# Mutating a minibinder against a Nudix hydrolase domain protein

The target was a Nudix hydrolase domain-containing protein from the Patescibacteria group.

Target sequence: MAQFFNDDGELVHESVGVIVQNPQREILLFKRVKYPFLWTIPAGHRDIGEDPRLAATRELGEETAIVAEDELQELFVGEIRGDSCVGGVDIHFWYAYLYHVKEDIVPVIEAEEGTQWGWFAPQDIPLVTLPVRYLLSQTSVRKLL

Starting binder: NRRRELARINSPELSRRIEAARASGKITDRQAEVLLYFVEKARRGKLSPRRLRILLRRLGVVD

The two are predicted to dock like this:
């Protein structure tokens, strides 16, 4: 997985994620089967040397069986703190993307990732993981949703 | 049978099918690129054959 040391000398892992939005402007969330047991977006770590947009497209396909027809739209790039993974790294540098589906798609969620899924309107967002909560709190992100 | 053959991952055959689907316009260039990545990942044992089959069927690359 891709990682680096930031300006303060802290170890940072690189993450990618995709907010999938349907024509009703609802977003796709699924319930994690591993800690934290909260709702999340399709997401994963970036491999060394991998283009972040391709990594996000890959993770979307692997986790939901949604294989994007075109380029993902950039939504957010930056550090998110307090998002601990197993092994003690709690700073992740995120590349988050937006993908619009033209009609409701029934995802096939990878069983090792989640067991429940749904399309959620902004006012009905369930309890989400810290990175998703942070993303949805950003004015720049909300403008594009 | 076909189910058992797919479980062993025939990468050259699947790659040919993906390219044919792209050439015919059934899938986009982006989709073909990602499906080829998945075939290689499955060949390395990093993606289950069942998951690969779902991805391929969804895009009409296999029956």
């Amino acid at each position: 997985m891709a990682q680096f040391f930031n300006d303060d000398g802290e170890l940072v892992h690189e993450s990618v994620g995709v907010i999938v939005q349907n024509p009703q402007r609802e977003i796709l969330l699924f319930k994690r089967v591993k800690y934290p047991f909260l709702w999340t977006i399709p997401a994963g770590h970036r491999d060394i040397g991998e283009d972040p947009r391709l990594a996000a497209t890959r993770e979307l396909g692997e986790e939901t069986a949604i294989v994007a027809e075109d380029e993902l739209q950039e939504l957010f790039v930056g550090e998110i703190r307090g998002d601990s993974c197993v092994g003690g790294v709690d700073i992740h540098f995120w590349y988050a993307y937006l993908y619009h589906v033209k009609e409701d798609i029934v995802p096939v969620i990878e069983a090792e990732e989640g067991t429940q899924w749904g399309w959620f309107a902004p006012q009905d967002i369930p309890l989400v993981t810290l990175p998703v909560r942070y993303l949805l709190s950003q004015t720049s992100v909300r403008k594009l949703l | 049978n076909r189910r058992r053959e797919l479980a062993r991952i025939n990468s050259p055959e699947l790659s040919r099918r993906i390219e044919a689907a792209r050439a015919s316009g059934k899938i986009t260039d982006r989709q073909a690129e990602v499906l080829l990545y998945f075939v290689e990942k499955a060949r390395r044992g990093k993606l289950s054959p069942r998951r690969l089959r779902i991805l391929l069927r969804r895009l009409g690359v296999v029956d």

All structures here were computer models, and the effects on binding were predicted by scoring them rather than measured.

1. The first mutant changed binder Lys41 to Arg, in helix 3. The lysine formed a salt bridge with target Glu62 and lay near the like charge of target Arg58. The mutant was predicted to bind far more tightly and became the current lead. Arginine kept that bridge and added one to target Asp47, probably because its longer, broader side chain could span both acids. Elsewhere, binder Arg30 gained a hydrogen bond to target Thr57, while binder Tyr37 lost one to target Arg58.

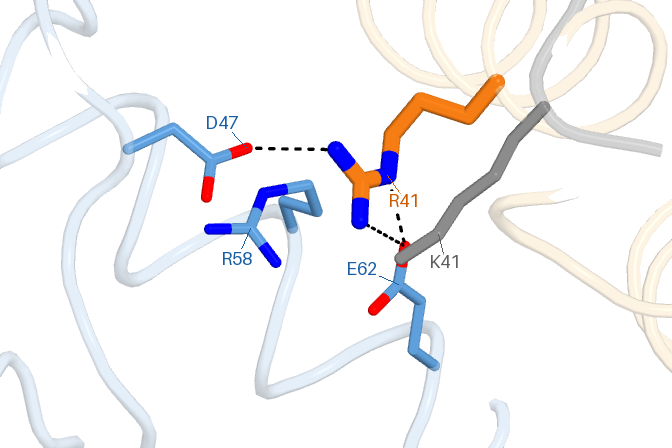
Binder Lys41 to Arg, with the old side chain in gray, the new one in orange, and target Asp47, Arg58 and Glu62 in blue. In every panel, a dashed line is a polar contact in that particular model; the discussion ignores those that don't recur across predictions.

2. Binder Gln31 to Lys replaced a helix 3 residue that hydrogen-bonded to the backbone of target Val67 and rested against Val67 and Glu69. This was a much poorer predicted binder than the current lead. Lysine formed a salt bridge with Glu69, but the backbone bond disappeared, as did binder Thr28's hold on Glu69. The new charge pair apparently could not repay those losses.

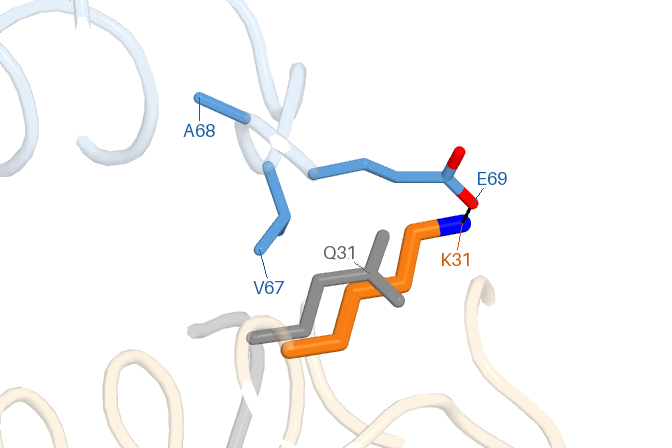
Binder Gln31 to Lys, beside target Val67, Ala68 and Glu69.

3. In helix 4, binder Leu59 to Tyr altered a side chain that leaned on target Val67. The mutation was predicted to improve binding and was carried forward. Tyrosine preserved the contact and added hydrogen bonds to the backbone of target Ala65 and Val67. A ring tipped with a hydroxyl likely suited this loop, which offered both a greasy side chain and accessible backbone.

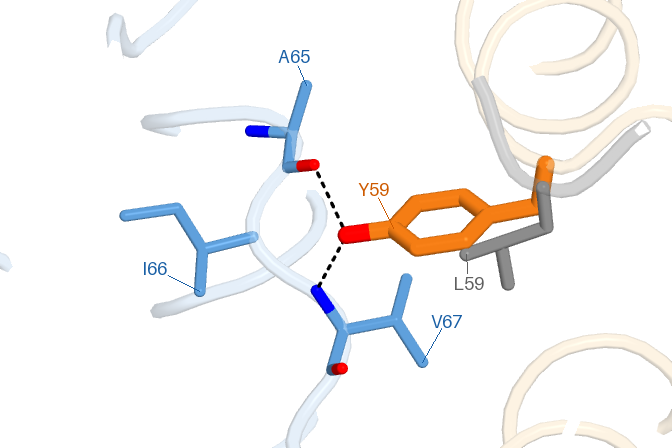
Binder Leu59 to Tyr, with target Ala65, Ile66 and Val67.

4. Binder Gln31 to Gly removed the side chain that bonded to the backbone of target Val67. By the score, the mutant was inferior to the current lead. Glycine only grazed the target loop, and binder Arg30, Arg51 and Tyr59 each lost hydrogen bonding to the target. New bonds from binder Thr28 to target Glu69 seemingly did not compensate.

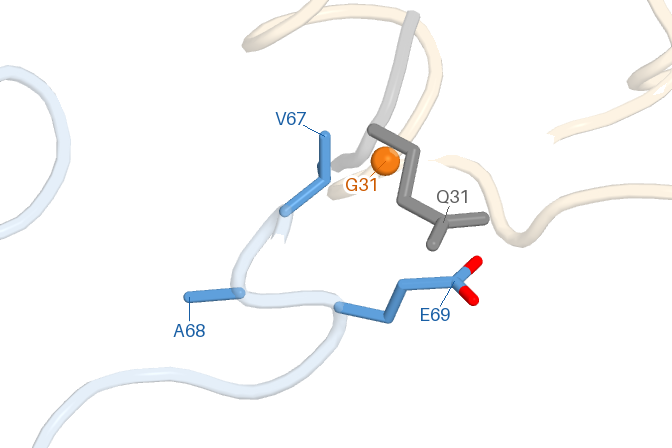
Binder Gln31 to Gly, near target Val67, Ala68 and Glu69.

5. Binder Gln31 to Glu exchanged the amide lying against target Val67 and Glu69 for an acid of similar shape. Binding was predicted to be greatly impaired. The bond to the Val67 backbone survived, but a negative charge now sat beside Glu69, and binder Thr28 lost its contacts with that residue. Repulsion was the likely cause, and keeping the backbone bond was evidently not enough.

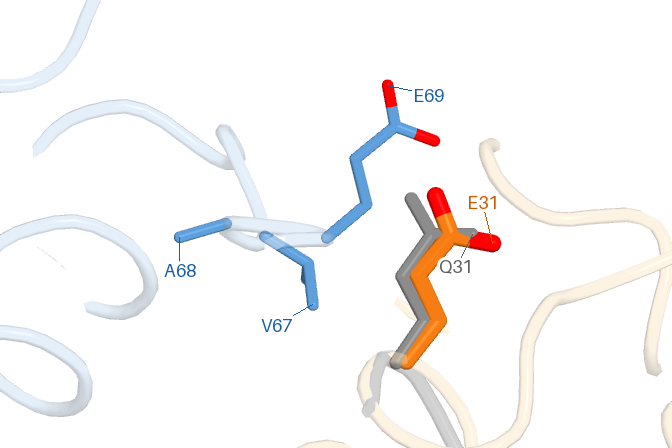
Binder Gln31 to Glu, with target Val67, Ala68 and Glu69.

6. Next came binder Arg30 to Phe, in helix 3. The arginine hydrogen-bonded to target Thr57, touched Glu69 and Asp70, and formed a salt bridge with Glu71. The mutant was superior by the score and took over as the current lead. Its ring lay against target Thr57 and the whole stretch from Ala68 to Glu71, and binder Gln31 gained contact with Ala68. Broad packing may have been worth more than polar bonds that had to compete with water.

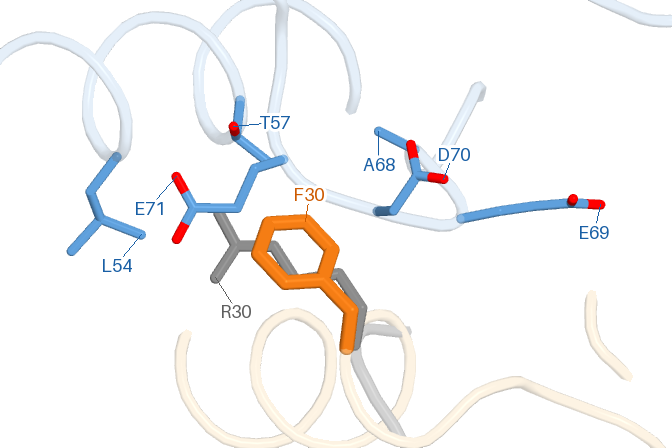
Binder Arg30 to Phe, among target Leu54, Thr57, Ala68, Glu69, Asp70 and Glu71.

7. The binder's own Arg58, in helix 4, touched target Ala65 and hydrogen-bonded to the backbone of Ala65 and Val106. Changing Arg58 to Lys left predicted binding about the same, so the current lead stood. Lysine made the same contacts, suggesting that either long, positive hydrogen-bond donor could serve.

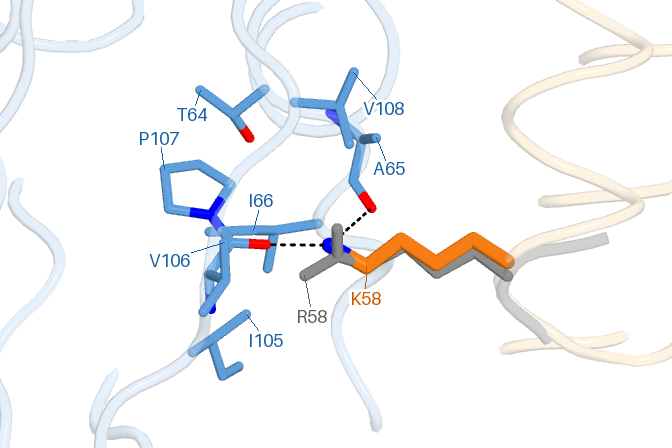
Binder Arg58 to Lys, with the target stretches Thr64 through Ile66 and Ile105 through Val108.

8. Binder Phe30 to Tyr added a hydroxyl to the ring covering target Thr57 and Ala68 through Glu71. The mutant scored level with the current lead, and phenylalanine stayed. Tyrosine retained the packing and hydrogen-bonded to Thr57, a gain perhaps offset by the cost of drawing the hydroxyl out of water.

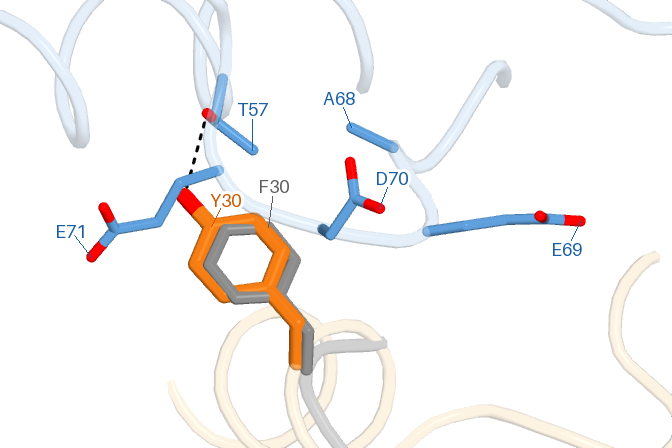
Binder Phe30 to Tyr, against target Thr57 and Ala68 through Glu71.

9. Binder Tyr59 to Ala cut away the side chain that touched target Val67 and bonded to the backbone of Ala65 and Val67. This mutant was predicted to bind more weakly. Alanine made no lasting contact with the target, and binder Gln31 also lost its bond to Val67. Although binder Leu35 now touched Val67, the losses suggested that tyrosine both held the loop and supported neighboring contacts.

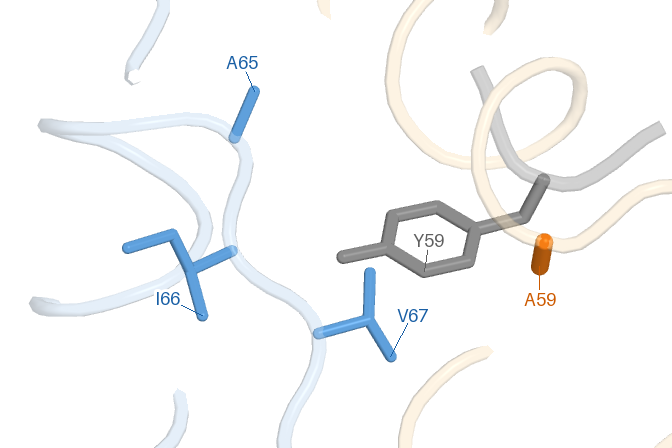
Binder Tyr59 to Ala, beside target Ala65, Ile66 and Val67.

10. Binder Tyr37 to Lys replaced a helix 3 ring that, in the current lead, hydrogen-bonded to target Glu50 and rested on target Leu54 and Arg58. Predicted binding was essentially unchanged, and the mutation was not kept. Lysine merely brushed Leu54, so the contacts did not explain why the swap cost so little.

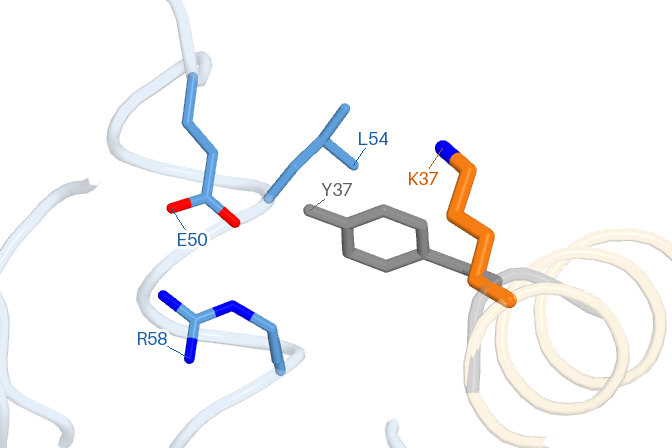
Binder Tyr37 to Lys, with target Glu50, Leu54 and Arg58.

11. In a binder loop, Leu47 to Phe enlarged a side chain that sat against target Glu62. The result was neither a better nor a poorer predicted binder, and leucine remained. The ring still touched only Glu62, while binder Leu55 lost contact with target Gly61. The extra bulk apparently found nothing more to hold.

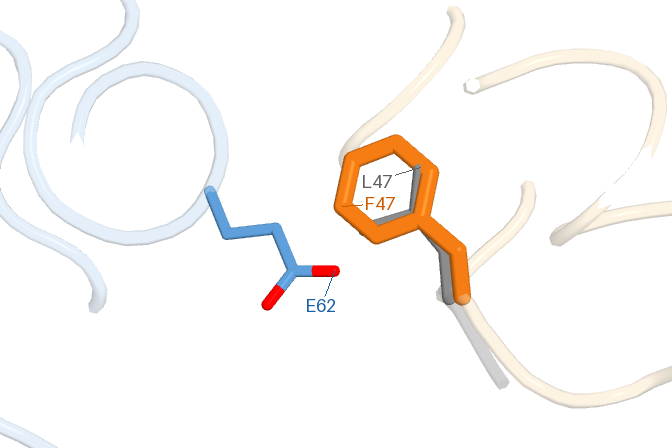
Binder Leu47 to Phe, next to target Glu62.

12. Binder Arg51 to Tyr changed a helix 4 residue that formed a salt bridge with target Glu110 and bonded to the backbone of Glu62, Glu63 and Val108. The mutation was predicted to impair binding. Tyrosine hydrogen-bonded to the backbone of target Gly61, Glu62, Thr64, Ala65 and Val108, but the salt bridge was gone and binder Leu55 no longer touched Gly61. In this acidic neighborhood, positive charge probably mattered more than additional neutral bonds.

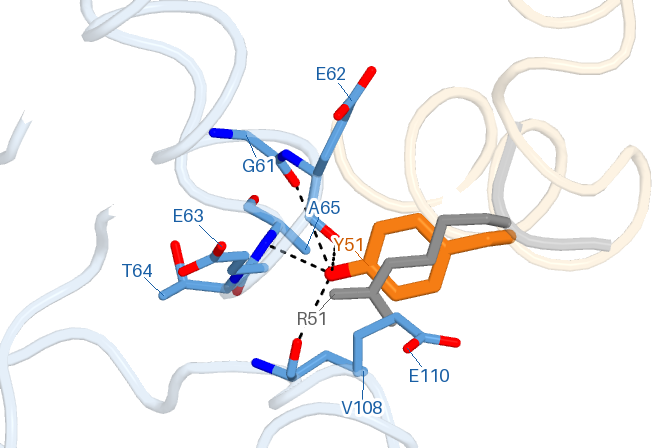
Binder Arg51 to Tyr, among target Gly61 through Ala65, Val108 and Glu110.

13. Binder Phe38 to Ala removed a helix 3 ring lying across target Arg58, Gly61 and Glu62. The score hardly moved, and the current lead was retained. Alanine had no persistent contact with the target, which implied that the ring contributed less than its footprint suggested.

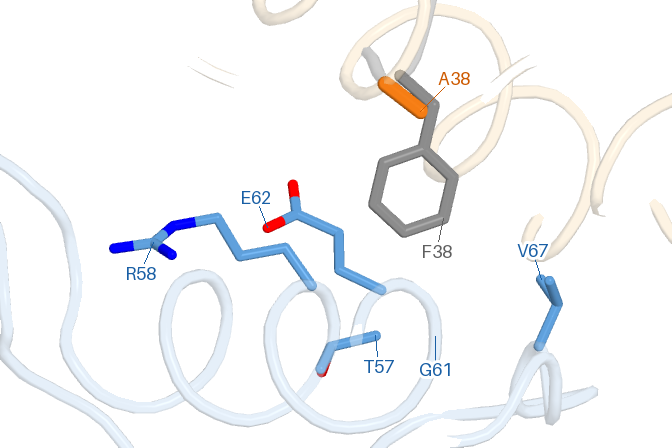
Binder Phe38 to Ala, with target Thr57, Arg58, Gly61, Glu62 and Val67.

14. Binder Gln31 to Val put a short, branched side chain where glutamine bonded to the target Val67 backbone and touched Val67, Ala68 and Glu69. It gave a poorer predicted binder. Valine still met Val67 and Glu69 but could not make the hydrogen bond. Binder Thr28 also let go of Glu69, and binder Phe30 of target Thr57. Taken with the other replacements, this pointed to a need for a neutral, polar side chain of glutamine's reach.

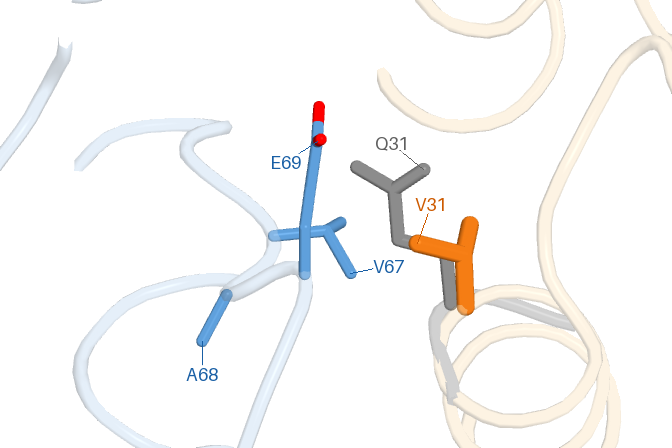
Binder Gln31 to Val, beside target Val67, Ala68 and Glu69.

15. Binder Lys46 to Asn altered a loop residue that made only glancing contact with target Glu62. The mutant was predicted to bind about as tightly as the current lead and was not adopted. Asparagine was similarly remote, so the position was probably too peripheral for the swap to matter.

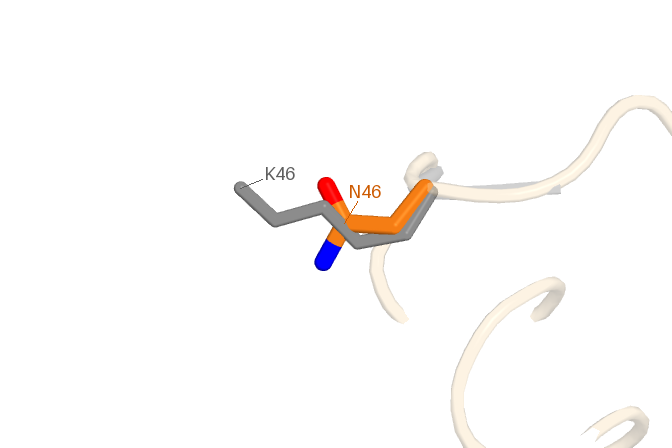
Binder Lys46 to Asn, with no target residue near enough to be drawn.

16. Binder Leu55 to Tyr placed a larger side chain in helix 4, where leucine nestled against target Gly61 and Ala65. By the score, this mutant was far inferior. Tyrosine hydrogen-bonded to the backbone of target Gly61 and Glu62, but binder Arg51 lost its bond to target Glu63, and binder Gln31 its contact with target Ala68. The ring may have crowded a close-fitting spot, though the contacts alone did not account for so large a drop.

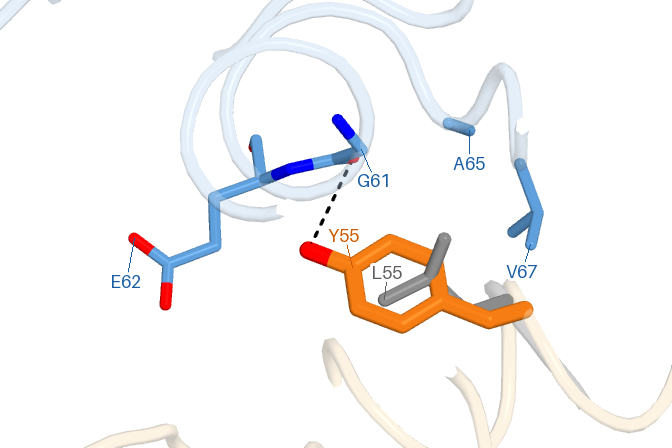
Binder Leu55 to Tyr, against target Gly61, Glu62, Ala65 and Val67.

17. Binder Phe38 to Leu swapped the ring over target Arg58, Gly61 and Glu62 for a smaller hydrophobic group. It was a comparable predicted binder, and the current lead stayed. Leucine reached Arg58 and Glu62 but not Gly61, again suggesting a tolerant position. Binder Arg51 also lost its salt bridge to target Glu110, hinting that arginine's value did not rest on that pairing alone.

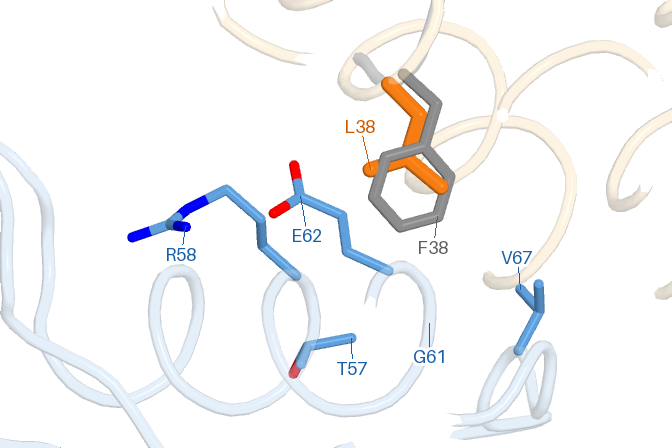
Binder Phe38 to Leu, with target Thr57, Arg58, Gly61, Glu62 and Val67.

The best design combined Lys41 to Arg, Leu59 to Tyr and Arg30 to Phe. It was predicted to bind far more tightly than the starting binder, and its interface was modelled with confidence.

Final binder: NRRRELARINSPELSRRIEAARASGKITDFQAEVLLYFVERARRGKLSPRRLRILLRRYGVVD

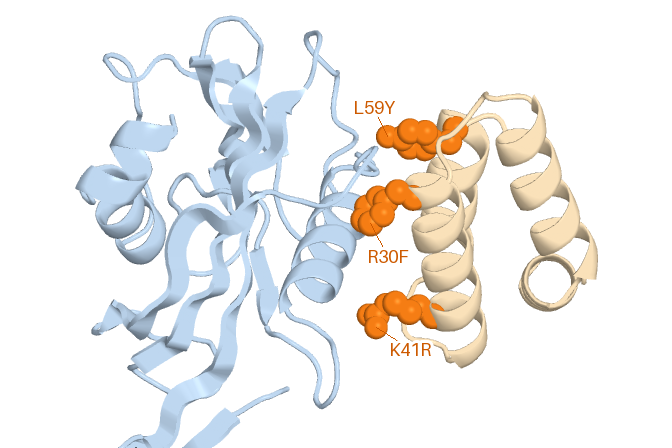
The final complex, with the target in pale blue, the binder in pale orange and the side chains that differ from the start as orange spheres.

Overall, the predictions favored a binder that gripped the target loop from Ala65 to Glu71 through packing and backbone hydrogen bonds. On the binder, that meant an aromatic ring at position 30, glutamine at 31, leucine rather than tyrosine at 55, arginine or lysine at 58, and tyrosine at 59. They also favored binder Arg41 between target Asp47 and Glu62, and binder Arg51 near target Glu62, Glu63 and Glu110. Binder positions 37, 38, 46 and 47 tolerated the replacements tried.

The predictions argued against charging or shortening binder Gln31, stripping the ring from Tyr59, and putting tyrosine at 51 or 55. Several of those mutants gained a salt bridge or hydrogen bonds and were still predicted to bind more weakly, so a new contact had to be weighed against those it displaced.